# Designing a nanobody against a Bacillota N-acetyltransferase

The nanobody covers a surface of this Bacillota N-acetyltransferase that spans a polar, charged helix, several strands bearing aromatic side chains, and the loops around them. All structures and binding outcomes here are computed, and none comes from an experiment.

Target sequence: MIRPLVESDFNAAIQIVNRNWKNVYVGYVNQGLLNDAGCQERSQQLREDFINHRLSEYVWEESGQILGLLSMGTTADTDKASAFEIWRIYIAAEAQGKGIGGRLLVFAEQMAKENGYSEIIIWAFSENARAIRFYQKYGYQIDKKAYLNAPYLTYGTRLSKNIS

Starting nanobody: EVQLVESGGGLVQPGGSLRLSCAASGFTFSVFYISWVRQAPGKGLEWVATISGDGSEKDYVDSVQGRFTISRDNAKKSLYLQMNSLRAEDTAVYYCARLRLDAFDPISLIYKRGQGTLVTVSS

Backbone model:
Amino acid sequence: MIRPLVESDFNAAIQIVNRNWKNVYVGYVNQGLLNDAGCQERSQQLREDFINHRLSEYVWEESGQILGLLSMGTTADTDKASAFEIWRIYIAAEAQGKGIGGRLLVFAEQMAKENGYSEIIIWAFSENARAIRFYQKYGYQIDKKAYLNAPYLTYGTRLSKNIS
Amino acid sequence: EVQLVESGGGLVQPGGSLRLSCAASGFTFSVFYISWVRQAPGKGLEWVATISGDGSEKDYVDSVQGRFTISRDNAKKSLYLQMNSLRAEDTAVYYCARLRLDAFDPISLIYKRGQGTLVTVSS
């Protein structure tokens, strides 16, 4: 079930995010983002986004267990000033392959439409082929590749979908 | 509230030096990568340099490599940019910036920045 994130979910949600970073991005993302310090930094950023209402935050819950996180809102990309953005979409490893990611994408697209957007974007590290194929399966198209400066030190790919 | 306040800009001749400072508050300074970015007149933002929380990683844009040094003092919650051998093309407003590290946003890497400090390099 998709529902709004509440403060009591925060620790479970951040564990999902940090485990995904360590397991998926090893090998092409700067190690400084994957160690304990990188995890602490990311945790504080998630908390600040939640406390300040900077992003719309949702979780996927089953039987009292948090298995997914979705963060979305207006993009800061200057060449996409009118787009809605999925800032974070993460699924717990034990819950992957069950269609949860697709349900979260469809939910984000519906929310974007309800808020008057006709375009939605998402970024992935370019070496994350699985994520890119997943977004393409749902009708997203690659529109930009860019080298991500420090601290990322790897390439990113932006995907876009018209949702009129 | 996250705050970053830059200082130390001014007018300097080509070949000269300046040291910029940034005072940070409202977050656990020592945990975060912090960056300098700059905006030249009529241009977009340009990344200049980034330093890791413990100071062990430092990276620079090619155009300033060997001339600029980024440093931090975590006890004072302060970030610095030592700028040597300044050139006219270094003229810009310089911002101390905390970047977005848990969301993919490579074009808009800035989570929070200060008001900036103007560096003018002119004869």

Residues are numbered sequentially along each chain, not by an antibody scheme. Most starting contacts come from CDR3, the nanobody's third binding loop, with the rest from CDR1, CDR2 and the framework.

## 1. Asp105 to Arg

Binder Asp105, in CDR3, starts close to another negative charge, target Asp77. With Arg in its place, the mutant is predicted to bind more tightly than the starting design and becomes the best design so far.

Arg105 forms salt bridges with target Asp77 and Glu85 and lies against Trp123. The gain probably comes from turning repulsion into attraction at this acidic patch.

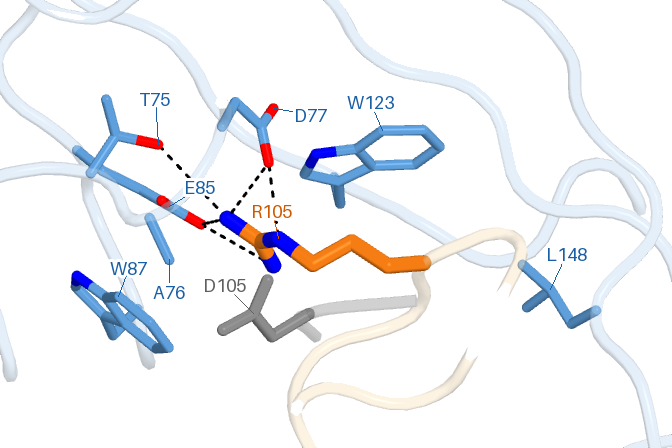
Asp105 to Arg, with the old side chain in gray, the new one in orange, and target residues including Asp77, Glu85 and Trp123 in blue. Throughout, dashed lines are the polar contacts of just the one model drawn; the description keeps to bonds found in a majority of the models.

## 2. Val31 to Ser, Phe104 to Pro and Arg105 to Ser

Binder Val31, in CDR1, rests on target Gln40 and Glu41. In CDR3, Phe104 contacts target Trp21, Trp123, Ala124 and Phe125 and makes a backbone hydrogen bond to Tyr152, while binder Arg105 holds the acidic patch. Predicted binding is far weaker, and the edits are dropped.

Both serines only graze the target, and Pro104 keeps the contacts with target residues 123 to 125. The lost salt bridges are a plausible cause, though this mutant cannot separate the three edits.

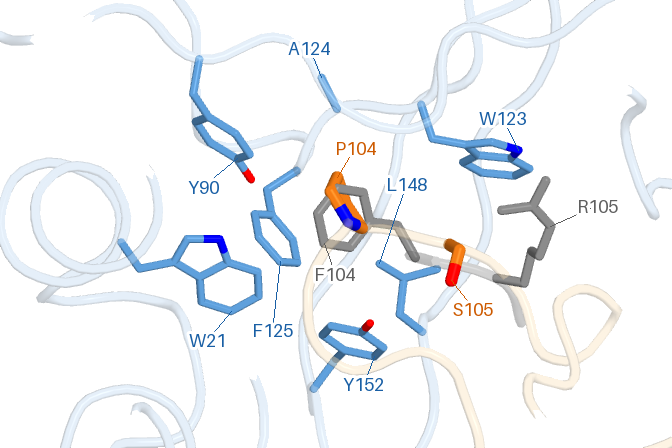
Phe104 to Pro and Arg105 to Ser, with target Trp21, Trp123, Phe125 and Tyr152.

## 3. Arg98 to Tyr

At the base of CDR3, binder Arg98 forms a salt bridge with target Glu48. The Tyr mutant is predicted to bind worse, so Arg stays.

Tyr98 only brushes target Gln45. A neutral ring apparently cannot replace the charge pair with the helix.

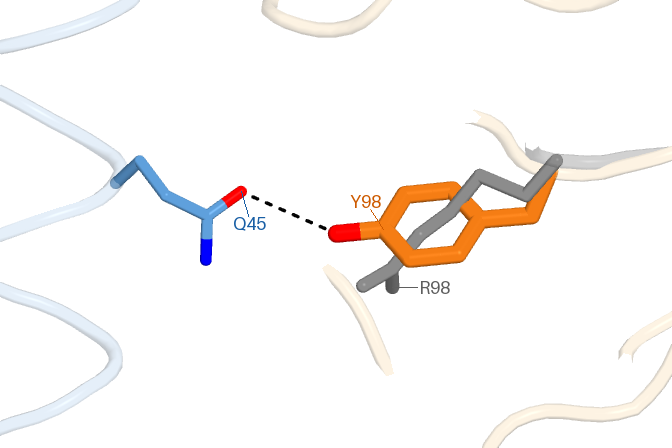
Arg98 to Tyr, beside target Gln45.

## 4. Val31 to Ser, Phe104 to Pro and Ile107 to Glu

Binder Val31 lies on the target helix and Phe104 on the aromatic strand around target Trp123, while Ile107 in CDR3 has no lasting contact. This mutant is predicted to bind about as well as the best design so far and is not kept.

Ser31 hydrogen bonds to target Gln40, Glu107 does so to target Asn149, and Pro104 stays on the strand. Mutant 2 shares the first two edits, which points to Ser105 as its problem, although Glu107 may also compensate here.

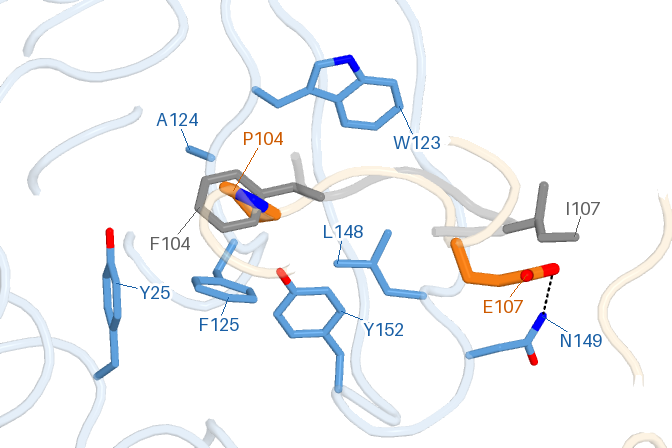
Phe104 to Pro and Ile107 to Glu, with target Trp123, Phe125 and Asn149.

## 5. Val31 to Ser and Pro106 to Leu

Binder Pro106, in CDR3, sits against target Trp123 and Ala146, and binder Val31 against target Gln40 and Glu41. Replacing both is predicted to weaken binding greatly, and neither edit is kept.

Leu106 contacts target Asn149 instead of proline's partners, and Ser31 hardly reaches target Glu41. Proline's ring restricts the backbone and may hold the loop in a shape that fits the strands.

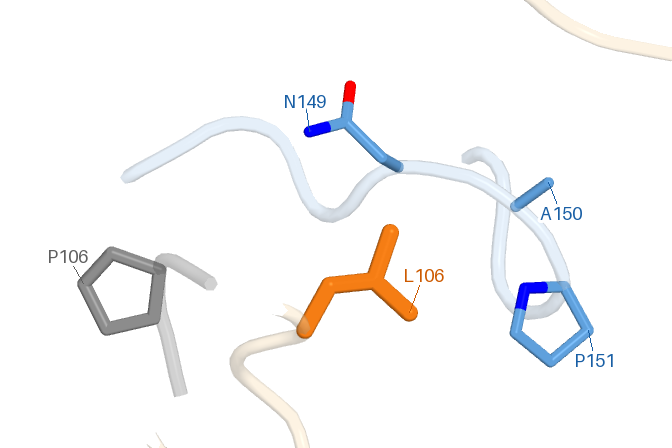
Pro106 to Leu, with target Asn149, Ala150 and Pro151.

## 6. Asp102 to Leu and Leu109 to Met

In CDR3, Asp102 makes a salt bridge with target Arg88 while lying near the like charge of Asp49, and binder Leu109 leans on target Trp87. The mutant is predicted to bind far worse and is set aside.

Leu102 touches target Arg42 and Arg88 without balancing their charge, and Met109 finds no stable partner. A hydrocarbon between arginines is probably costly, but the lost contact at binder position 109 may matter too.

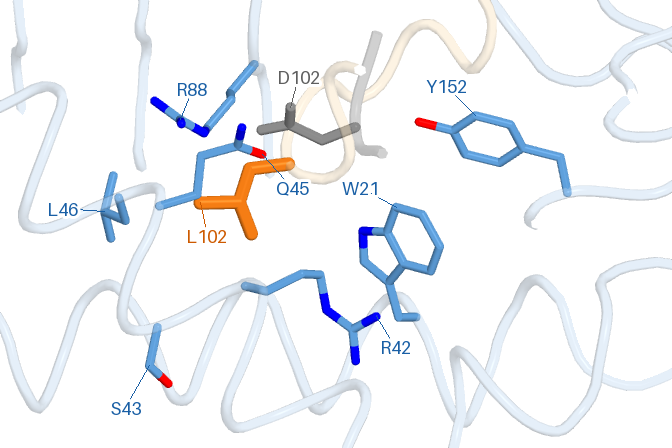
Asp102 to Leu, with target Arg42, Gln45 and Arg88.

## 7. Val31 to Ser and Pro106 to Ile

These edits again remove binder Val31 from the target helix and binder Pro106 from target Trp123 and Ala146. Much weaker binding is predicted, leaving the best design so far unchanged.

Ile106 moves to target Asn149, as Leu did, and Ser31 makes little contact. Since Ser31 is tolerated in mutant 4, losing the proline is the likelier cause of both large drops.

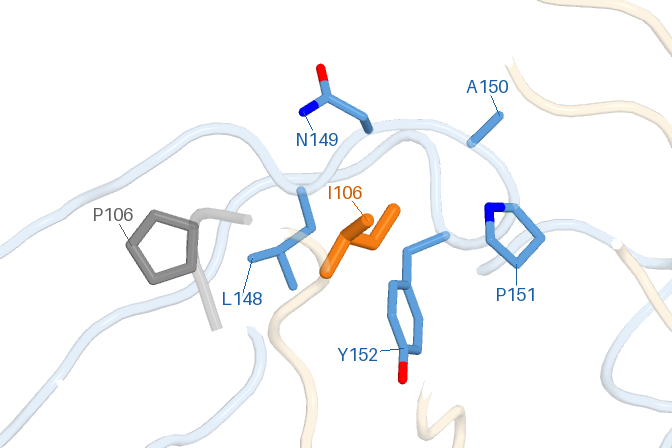
Pro106 to Ile, beside the target stretch from Leu148 to Tyr152.

## 8. Phe104 to Pro and Ile107 to Glu

Binder Phe104 covers target Trp21 and residues 123 to 125, whereas binder Ile107 has no regular partner. The mutant is predicted to bind better, and both edits are carried forward.

Pro104 keeps the strand contacts and Glu107 rests on target Asn149. Binder Arg105 also gains contact with target Trp87. Proline may stiffen the loop and glutamate may suit an exposed position, but their shares are unknown. Mutant 4 differs only by Ser31, so Val appears preferable in this setting.

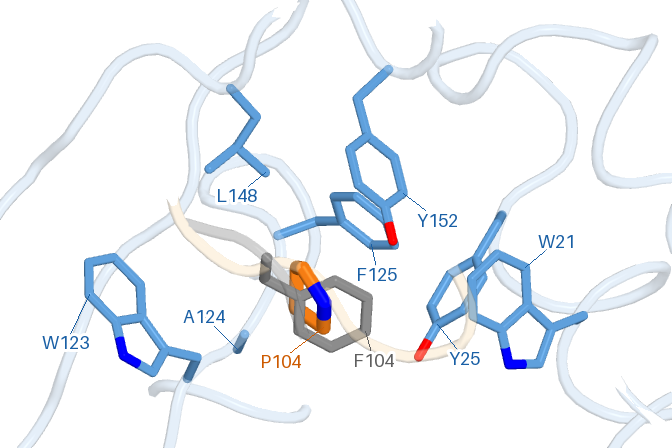
Phe104 to Pro, with target Trp21, Trp123, Ala124 and Phe125.

## 9. Tyr111 to Lys

Near the end of CDR3, Tyr111 lies on target Gln45 and Glu48 and hydrogen bonds to the latter. With Lys here the nanobody is predicted to bind more weakly, so Tyr remains.

Lys111 ends up near the positive target Arg54 and does not pair with Glu48. Both the missing ring contacts and the repulsion probably contribute.

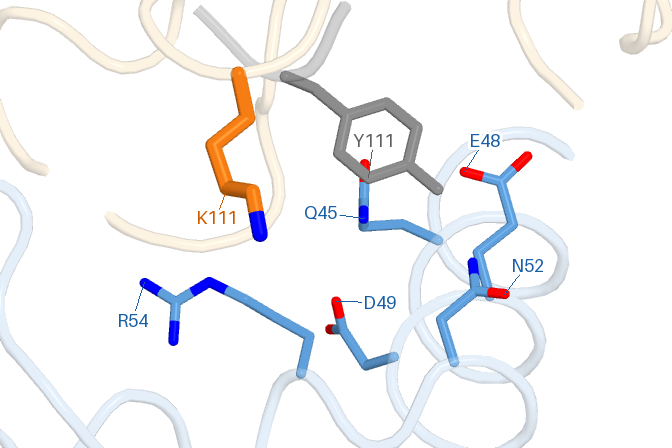
Tyr111 to Lys, with target Gln45, Glu48 and Arg54.

## 10. Thr28 to Glu

In the best design so far, Thr28 of CDR1 only skims target Gln44. Predicted binding is essentially unchanged with Glu, and the edit is not adopted.

Glu28 makes the same glancing contact, suggesting that this edge position contributes little.

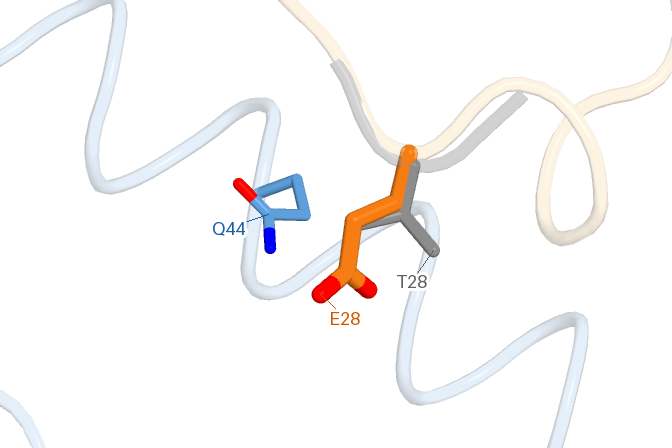
Thr28 to Glu, beside target Gln44.

## 11. Arg105 to Lys

Binder Arg105 pairs with target Asp77 and Glu85 and lies against Trp87 and Trp123. The Lys mutant is predicted to bind about equally well, and Arg is retained.

Lys105 preserves both salt bridges and the contact with target Trp123. A long, positive side chain seems to be enough here.

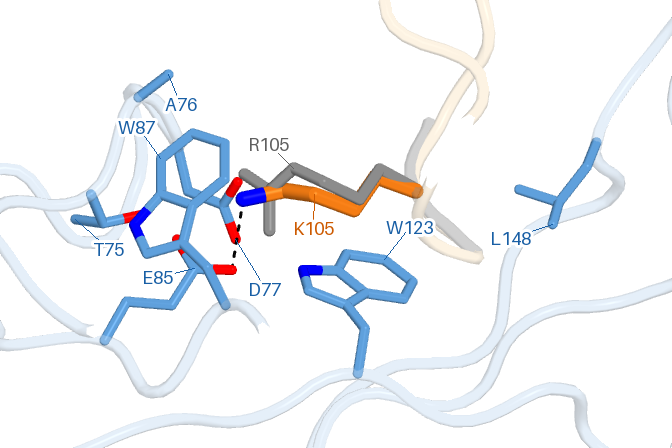
Arg105 to Lys, with target Asp77, Glu85, Trp87 and Trp123.

## 12. Val31 to Ser, Gly53 to Gln and Ala103 to Gly

Binder Val31 touches target Gln40 and Glu41, Gly53 in CDR2 has no persistent contact, and Ala103 in CDR3 hydrogen bonds through its backbone to target Tyr152. Together the edits are predicted to tighten binding, and all three enter the best design so far.

Gln53 reaches target Ala37 and hydrogen bonds to Glu41. Binder Ser31 hydrogen bonds to target Gln44, and binder Gly103 keeps the backbone bond. Binder Arg105 trades its salt bridges for a hydrogen bond to the backbone of target Trp87. The new bonds along the helix could explain the gain, but no single edit can be credited.

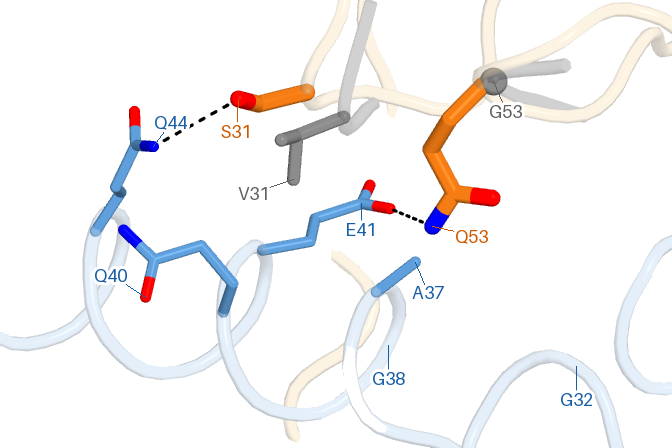
Val31 to Ser and Gly53 to Gln, with target Ala37, Glu41 and Gln44.

## 13. Leu99 to Ile and Tyr111 to Val

Leu99 in CDR3 lightly touches target Glu41, Gln45, Ala150 and Pro151. Binder Tyr111 rests on target Gln45 and hydrogen bonds to Glu48. The mutant is predicted to bind worse and is discarded.

Ile99 remains marginal, and the short Val111 scarcely reaches the helix. Loss of the tyrosine's ring and hydroxyl is the likelier cause, in line with mutant 9.

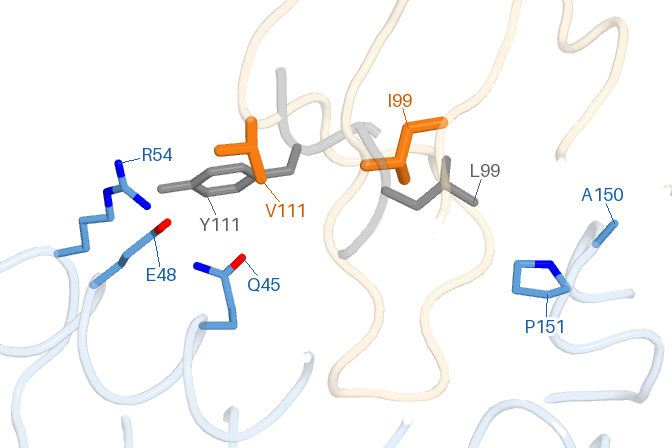
Tyr111 to Val and Leu99 to Ile, with target Gln45, Glu48, Ala150 and Pro151.

## 14. Glu57 to Gln and Pro104 to Phe

Glu57 in CDR2 hydrogen bonds to target Asn30, and binder Pro104 sits on target Trp123, Ala124 and Phe125. This pair of edits gives far weaker predicted binding and is not kept.

Gln57 retains its hydrogen bond, and Phe104 adds contacts with target Trp21 and Tyr152. However, binder Ser31 and Arg98 lose their hydrogen bonds to target Gln44 and Gln45. The larger residue may shift the binder on the helix, though the charge removed at position 57 could also count.

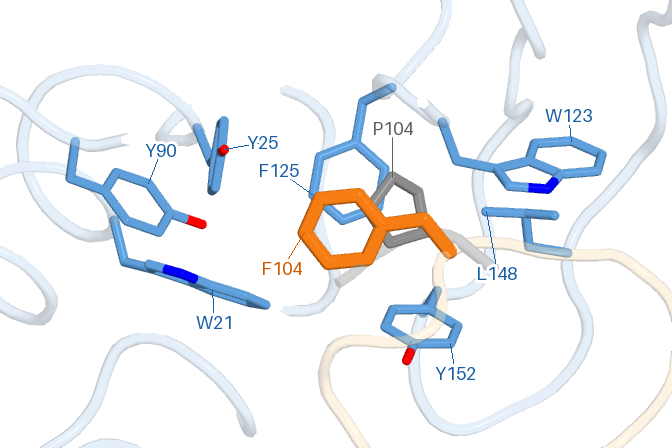
Pro104 to Phe, with target Trp21, Trp123, Phe125 and Tyr152.

## 15. Pro104 to Leu

Here the only residue edited is binder Pro104, which lies on target residues 123 to 125. The mutant is predicted to bind much more weakly, so Pro stays.

Leu104 keeps those contacts and adds target Tyr152, but binder Ser31 and Arg105 lose hydrogen bonds and binder Leu101 leaves target Tyr152. As with Phe, extra local contact comes with losses elsewhere, suggesting that compact, rigid proline positions the loop better.

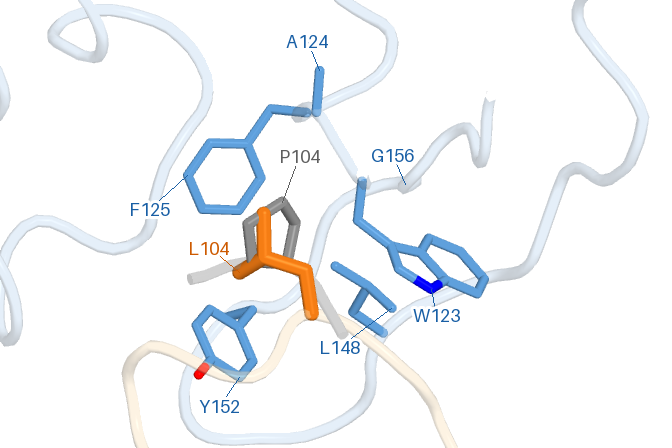
Pro104 to Leu, with target Trp123, Ala124, Phe125 and Tyr152.

## The resulting design

Mutant 12 is the best overall. It carries Val31 to Ser, Gly53 to Gln, Ala103 to Gly, Phe104 to Pro, Asp105 to Arg and Ile107 to Glu. It is predicted to bind far more tightly than the starting design, and its interface is modelled with confidence.

Final nanobody: EVQLVESGGGLVQPGGSLRLSCAASGFTFSSFYISWVRQAPGKGLEWVATISQDGSEKDYVDSVQGRFTISRDNAKKSLYLQMNSLRAEDTAVYYCARLRLDGPRPESLIYKRGQGTLVTVSS

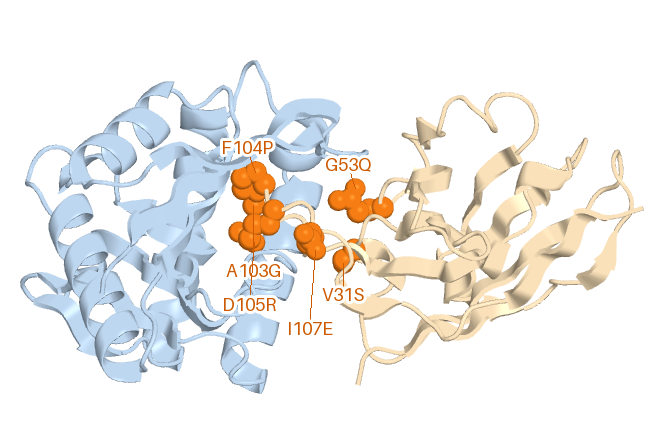
The whole final complex, with the target in pale blue, the binder in pale orange and the side chains that differ from the start as orange spheres.

## What this target wants from a binder

The predictions favor a CDR3 that fits compactly against the target's aromatic strands, with prolines at binder positions 104 and 106 beside target Trp123. They also favor matched charges: Arg or Lys at binder position 105 near the acidic patch, binder Arg98 opposite target Glu48, and probably binder Asp102 opposite target Arg88.

Along the helix, they favor side chains that can hydrogen bond, notably binder Tyr111. Binder Ser31, Gln53 and Gly103 are supported only as a group, and Glu107 only alongside Pro104.

The predictions argue against Asp or Ser at binder position 105, larger hydrophobic residues in place of either proline, neutral replacements for the charged residues at 98 and 102, and Lys or Val at 111.